# Shaping a nanobody to the surface of peptide deformylase

A threonine sits in a helix on the surface of peptide deformylase, with a loop just before it and a patch of strands nearby. The enzyme, here from Pseudomonadota, removes the formyl group from newly made proteins. Our binder is a nanobody that faces this threonine and its surroundings. None of these nanobodies has been made or tested; their structures and binding effects are all predictions.

The target sequence, possibly one domain of the protein, is: MIKPIRKMGDPCLLKVSDLVTTEEFGSQGLFDLLTDMEDTMRHLGGVGIAAPQIGVNKQVVIIEYYQKDITRYQDVGDCPRKVIINPVIKAVTEEEEPFFEGCLSVPGLRGEVSRPKSIEYEYFDENGNLHKGADNGFLARVMQHECDHLQGILYPMRMKDMSTLAFINLD

The starting nanobody is: QVQLVESGGGLVQVGGSLRLSCVVSGSISDLGMMGWYRQAPGKRREMVADIISLGQTSYAGSVKGRFTISRDNAKKTSYLQMNNVKPEDTGVYYCRLVSGNSYWGQGTQVTVSS

Folding the sequences together gives this model.
């Protein structure tokens, strides 16, 4: 079901999200949450979504994007549907990369955010399988953005230069 | 074959402390989420505490502030430190591992007496 997206200013976006418990893995409640997140993300054209953005403070993220469907980012490639539960992300190097980010919860705006370029991560999929990996491209950027939602952090809170915050369709 | 063995159960006085251990053995390379559950007579098994591989935790409201879950990945062991125990903490305590499949231990009895 498509759910109302929670927008910046809603207190639920500032909460630290709870772990998905061992009891919740394989439950109908978790599958229903994943369906709601997926439907909402696809309806709004997002490349990722975190559960707090639909009012559920659980550590669940979905990322899905295909270059053919994206005009706002060049050469980002494809990420088939990826379910990310209870993630941990760690910067591998001190190197940071600036990138203009947008967010379904901050509609119509974009802003430049510097983040670690290279990360290592681990997470569980919807079946409770542990995944470990590393990335230094667009997926690494999206994962850091979405995992910030699980800590109650929106991208404007990461911005170093607020003068870069602007409406997407200025002209 | 993956096996979970609980130990450290027994009799404890109200307000006292007890430490449960769960050792994972067998062919598993990466431990995932580990948890502790309990079942009182005539009641459903309930989650008590969970911990993921990097140490983040979640607790049932009834034990928060009194119980602490921890893990030692090198020893493939999960611990449940039970402090300030109450009569309602009496039950069989089960260790659980979720790593694709779900694995359960045989349980260890904890009895809180006055």
């Amino acid at each position: 079901m498509i759910k109302p997206i929670r927008k910046m200013g809603d207190p639920c976006l500032l909460k630290v999200s709870d772990l998905v418990t061992t009891e919740e893995f394989g439950s109908q409640g978790l599958f229903d949450l994943l369906t709601d997140m997926e439907d909402t993300m696809r309806h709004l054209g997002g490349v990722g979504i975190a559960a707090p953005q639909i009012g559920v403070n659980k550590q669940v993220v979905i990322i899905e994007y295909y270059q053919k469907d994206i005009t706002r980012y060049q050469d980002v490639g494809d990420c088939p549907r990826k379910v990310i539960i209870n993630p941990v992300i760690k910067a591998v190097t001190e190197e940071e990369e600036p990138f203009f980010e947008g967010c379904l919860s901050v509609p119509g705006l974009r802003g430049e955010v510097s983040r670690p370029k290279s990360i290592e991560y681990e997470y569980f999929d919807e079946n409770g399988n542990l995944h470990k990996g590393a990335d230094n491209g667009f997926l690494a950027r999206v994962m850091q953005h979405e995992c910030d939602h699980l800590q109650g952090i929106l991208y404007p809170m990461r911005m170093k230069d607020m003068s870069t915050l602007a409406f997407i369709n200025l002209d | 074959q993956v096996q979970l063995v609980e130990s450290g159960g027994g009799l404890v006085q109200v307000g006292g402390s007890l430490r449960l251990s769960c050792v994972v053995s067998g062919s598993i390379s990466d431990l995932g989420m580990m948890g502790w559950y309990r079942q009182a007579p005539g009641k459903r098994r309930e989650m008590v505490a969970d911990i993921i591989s990097l140490g983040q935790t979640s607790y049932a409201g009834s034990v928060k502030g009194r119980f602490t879950i921890s893990r030692d990945n090198a020893k493939k062991t999960s611990y449940l430190q039970m402090n300030n125990v109450k009569p309602e903490d009496t039950g069989v305590y089960y260790c659980r591992l979720v790593s694709g499949n779900s694995y359960w231990g045989q349980g260890t009895q904890v009895t809180v007496s006055s």

Numbering runs sequentially along each chain and follows no antibody scheme. The threonine is the target's T22. Mutations are always in the nanobody, and each variant is compared with the parent sequence, meaning the best design up to that point.

## 1. S to K at position 99

The variant with S to K at position 99, in CDR3, is predicted to bind less tightly than the parent sequence. Serine only brushes the target's G128 and N129, and lysine does no more. The nanobody's G100 gains a backbone hydrogen bond with target N127, so the contacts leave the decline unexplained. The serine stays.

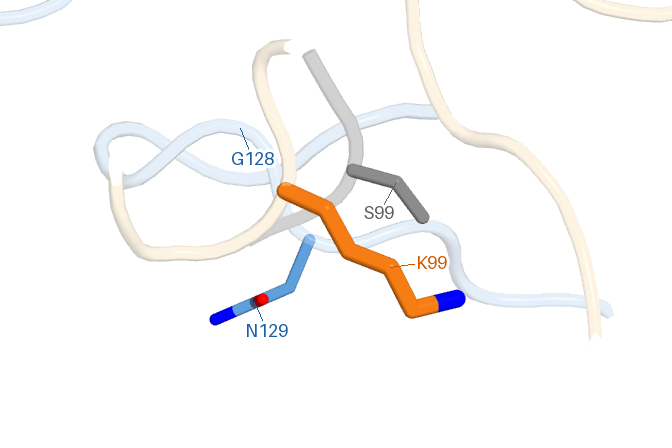
S to K at position 99 beside target G128 and N129, with the old side chain in gray, the new one in orange and target residues in blue. Throughout, dashed lines are the polar contacts of just the one model drawn; the text goes by what most predictions agree on, which may be fewer bonds.

## 2. D to T at position 50

There is reason to expect that D to T at position 50, in CDR2, makes binding much weaker. The aspartate rests against target T21 and T22 and hydrogen bonds to both the backbone and the side chain of T22. With threonine, the complex has no reliable modelled arrangement. A short, neutral side chain probably cannot replace a carboxylate as a hydrogen bond acceptor here, and D50 is retained.

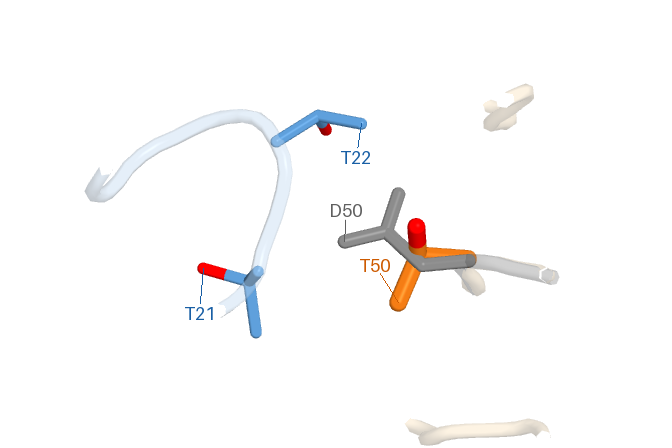
D to T at position 50, overlaid on the parent's pose, with target T21 and T22.

## 3. R to Y at position 96

With R to Y at position 96, in CDR3, predicted binding is far poorer than the parent's. Arginine lies against target T22 and donates a hydrogen bond to its backbone. The tyrosine variant cannot be placed on the target with confidence. A rigid ring may be unable to follow the path of arginine's long, flexible chain, so the arginine remains.

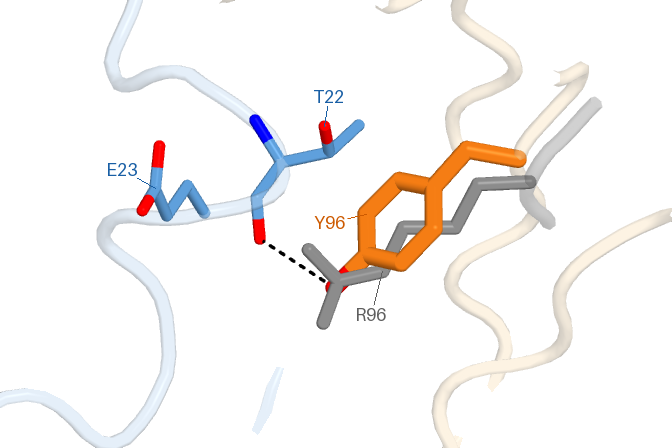
R to Y at position 96, with target T22 and E23.

## 4. I to L at position 52

The complex carrying I to L at position 52, in CDR2, is predicted to be much looser than the parent's. Isoleucine packs against the ring of target F124, whereas the leucine variant has no trustworthy docked position. The two residues are isomers, which points to shape: isoleucine branches at the beta carbon, next to the backbone, and leucine one carbon farther out. The mutation is discarded.

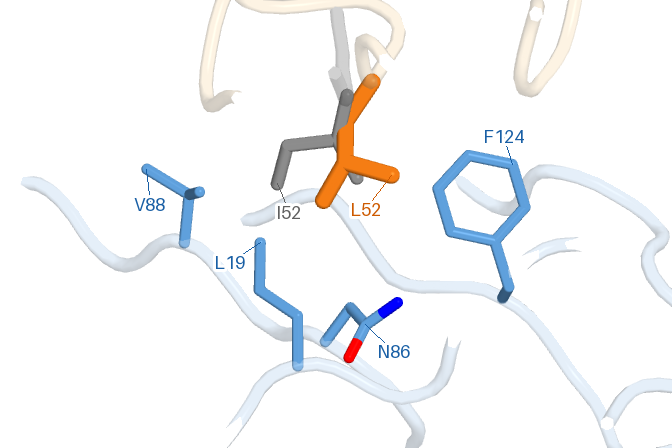
I to L at position 52, with target L19, N86, V88 and F124.

## 5. S to A at position 58

We can expect S to A at position 58, in CDR2, to strengthen binding. Serine makes only glancing contact with target L19 and T21, while alanine settles against L19. A methyl group is plausibly a better neighbor for leucine than a hydroxyl, which gives up water when it is covered. A58 joins the parent sequence.

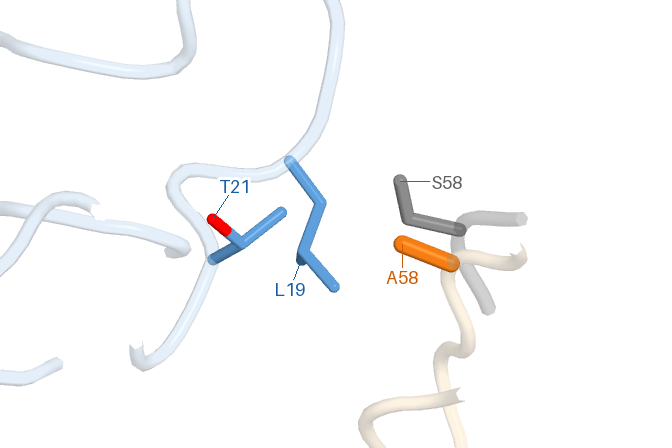
S to A at position 58, with target L19 and T21.

## 6. S to Q at position 53

Changing S to Q at position 53, in CDR2, gives a variant modelled to bind about as strongly as the parent. Serine hydrogen bonds to target E122, and so does glutamine. The longer side chain seems simply to be another way of offering a donor to the same carboxylate. The parent keeps its serine.

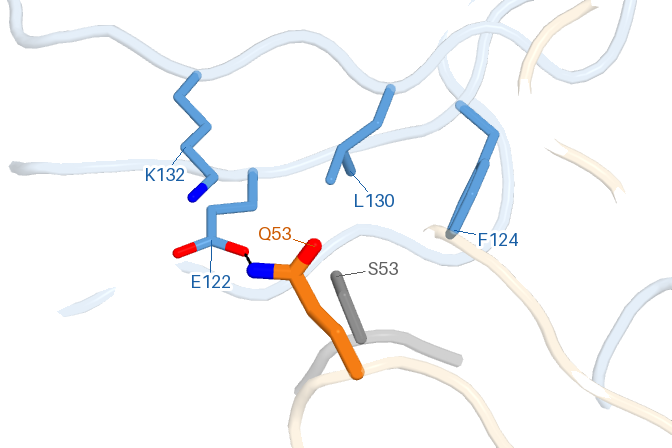
S to Q at position 53, with target E122, F124, L130 and K132.

## 7. D to N at position 50

The variant with D to N at position 50 is predicted to bind far less tightly than the parent. Aspartate's hydrogen bonds to target T22 give way to a complex too uncertain to read. Asparagine is nearly the same shape, but it is uncharged and swaps an accepting oxygen for a donating NH2 group. This suggests that the carboxylate itself matters, and D50 stays.

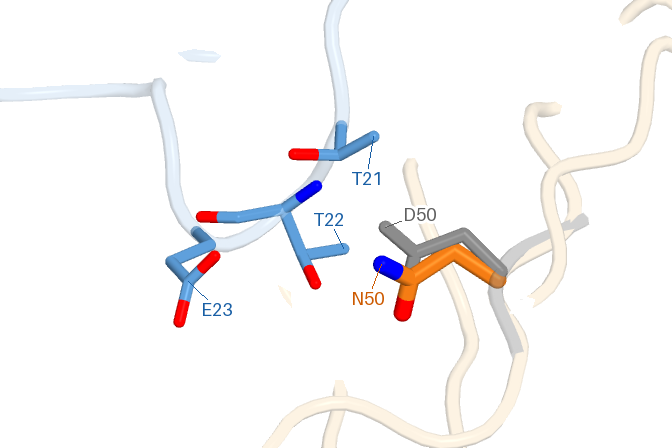
D to N at position 50, superimposed on the parent's pose, with target T21, T22 and E23.

## 8. D to N at position 50 and R to Y at position 96

Together, D to N at position 50 and R to Y at position 96 are expected to make binding much weaker. Both original side chains hydrogen bond to target T22, and without them no dependable binding mode emerges. Replacing an acid and a base together preserves the net charge, but that brings no rescue. Each mutation is heavily penalized alone, and neither is kept.

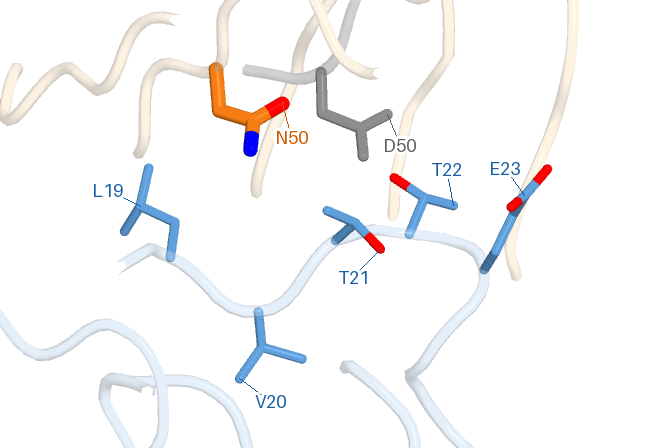
D to N at position 50 in the double variant, with target L19, V20, T21, T22 and E23.

## 9. I to T at position 52

With I to T at position 52, computed binding is stronger than the parent's. In the current parent, isoleucine lies against target L19 and F124, and threonine touches the same residues. The nanobody's S53 loses its hydrogen bond to target E122, so the contacts do not account for the gain.

Threonine does share isoleucine's beta branch, which leucine lacks. One reading of all three residues is that this spot suits branching near the backbone and little bulk beyond it. T52 is carried forward alongside A58.

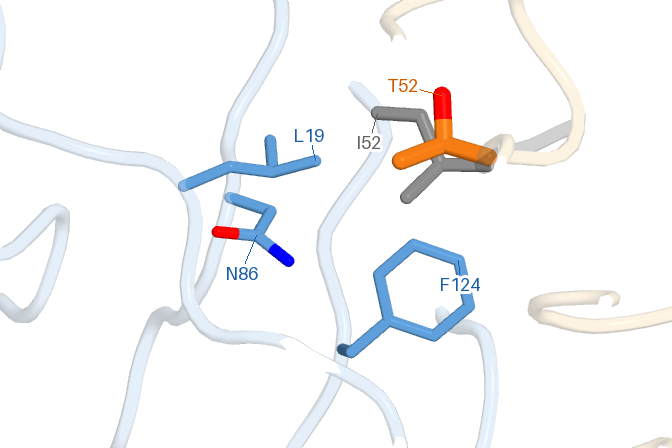
I to T at position 52, with target L19, N86 and F124.

## 10. M to L at position 33

The variant with M to L at position 33, in CDR1, is predicted to hold the target far less tightly than the parent does. Methionine spans target T21, T22, F25 and F124. Leucine still meets T21, T22 and F25 but no longer packs against F124. Methionine's longer, unbranched chain probably lets it reach both aromatic rings, and it stays in place.

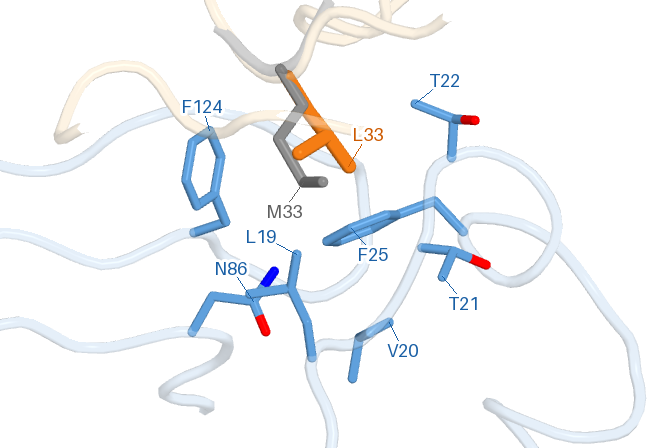
M to L at position 33, with target L19, V20, T21, T22, F25, N86 and F124.

## 11. S to T at position 99

S to T at position 99 is expected to make binding neither appreciably stronger nor weaker. Like serine, threonine only skims target G128 and N129, so its extra methyl group appears to have little to do. Elsewhere, the nanobody's Q56 gains a hydrogen bond to target Q59, with no clear overall benefit. The parent is unchanged.

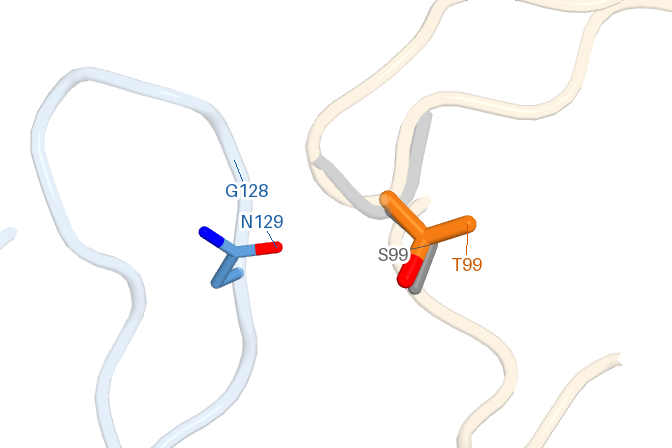
S to T at position 99, with target G128 and N129.

## 12. D to E at position 30

For D to E at position 30, in CDR1, predicted binding roughly matches the parent's. Aspartate leans on target L130 and forms a salt bridge with K132. Glutamate loses the bridge and only grazes L130. A salt bridge at the rim of an interface competes with water, which may be why losing it costs so little. D30 is retained.

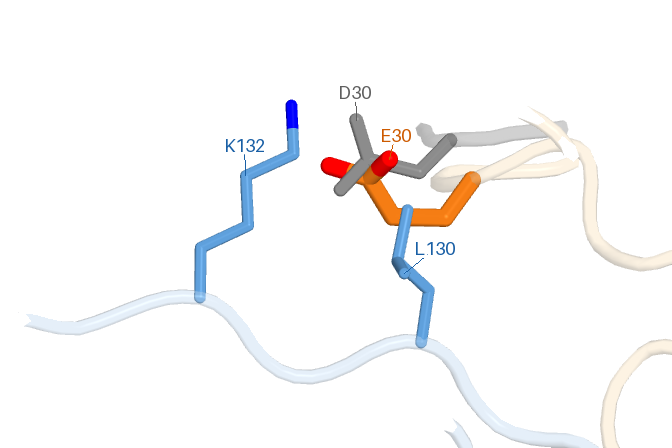
D to E at position 30, with target L130 and K132.

## 13. D to E at position 50

The complex with D to E at position 50 is predicted to be much less tight than the parent's. Glutamate reproduces aspartate's packing on target T21 and T22 and its hydrogen bonds to T22, but its surroundings change. The nanobody's R96 loses its hydrogen bond to the T22 backbone, Y37 and R96 now press on target E23, and Q56 meets target V88.

The extra methylene may push the network around T22 out of register. Taken with threonine and asparagine, this implies that position 50 needs both aspartate's charge and its length. The aspartate stays.

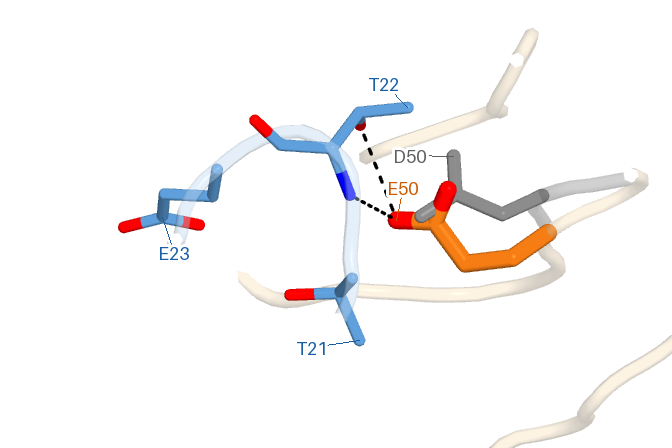
D to E at position 50, with target T21, T22 and E23.

## 14. S to N at position 53 and L to V at position 54

There is reason to expect that S to N at position 53 with L to V at position 54, both in CDR2, makes binding stronger. The parent's serine is only loosely near target E122, F124 and L130, while asparagine hydrogen bonds to E122 and rests on L130. Leucine packs against target V88 and E122, which the shorter valine scarcely reaches.

Elsewhere, the nanobody's G100 gains a backbone hydrogen bond with target G128, while T52 loses its packing on target F124 and A58 its packing on target L19. The new polar contacts may outweigh the lost packing, but neither mutation is tested alone, so the credit belongs to the pair. Both enter the parent sequence.

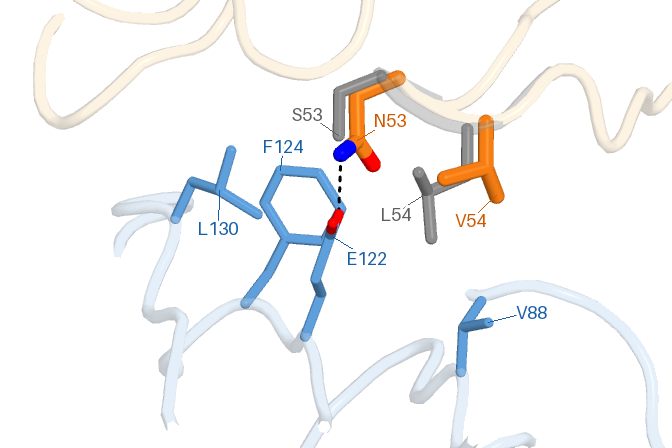
S to N at position 53 and L to V at position 54, with target V88, E122, F124 and L130.

## 15. G to L at position 32

With G to L at position 32, in CDR1, modelled binding falls far below the parent's. Glycine makes only faint contact with target F124. Leucine packs against F124 and L130, but the nanobody's N53 loses its own contact with L130. The added bulk may crowd N53, or the loop may need glycine's backbone freedom. The glycine is kept.

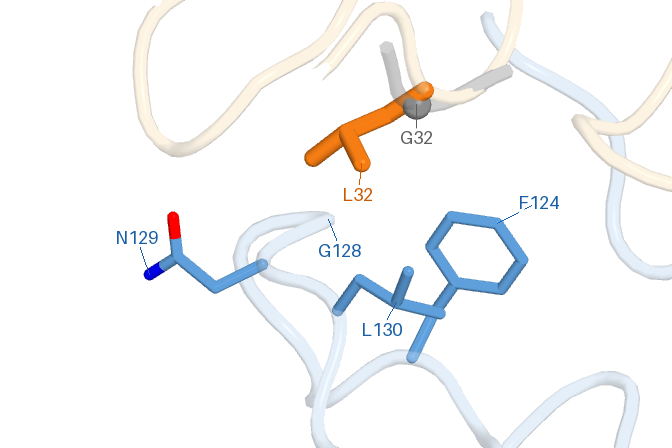
G to L at position 32, with target F124, G128, N129 and L130.

## The resulting design

The best design is variant 14, which combines I to T at position 52, S to N at position 53, L to V at position 54 and S to A at position 58, all in CDR2. It is predicted to bind far better than the starting nanobody, and its interface is modelled with confidence.

Its sequence is: QVQLVESGGGLVQVGGSLRLSCVVSGSISDLGMMGWYRQAPGKRREMVADITNVGQTAYAGSVKGRFTISRDNAKKTSYLQMNNVKPEDTGVYYCRLVSGNSYWGQGTQVTVSS

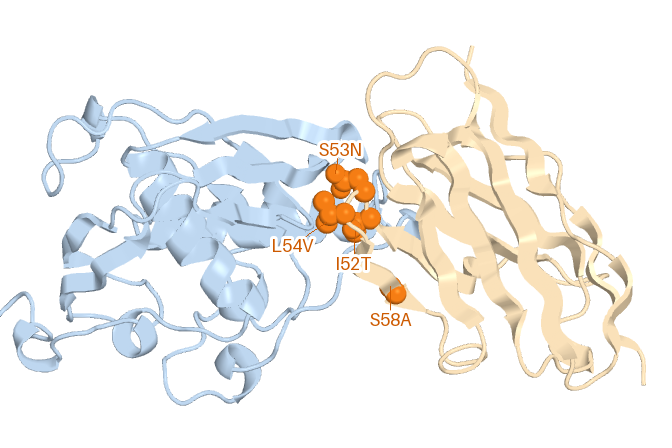
The whole final complex, with the target in pale blue, the nanobody in pale orange and the side chains that differ from the start as orange spheres.

## What this target wants

The predictions favor a precise polar network around the target's T22. The nanobody supplies it with aspartate at position 50 and arginine at 96, joined by the framework residue Y37, which hydrogen bonds to T22 and the backbone of target E23. Beside it, a long, flexible methionine at position 33 links target T21 and T22 to F25 and F124. The nanobody's M47 and V98 add packing nearby, though they and Y37 are never varied.

In CDR2, the models prefer a small beta-branched residue at 52, facing target L19, and alanine at 58. Asparagine at 53, donating a hydrogen bond to target E122, is favored in combination with valine at 54. The rim is more forgiving, accepting either acid at 30 and serine or threonine at 99.

The predictions argue against changing the charge or length at 50, a tyrosine at 96, a lysine at 99, and leucine at 32, 33 or 52. On this surface, exact shape appears to count for more than added hydrophobic bulk.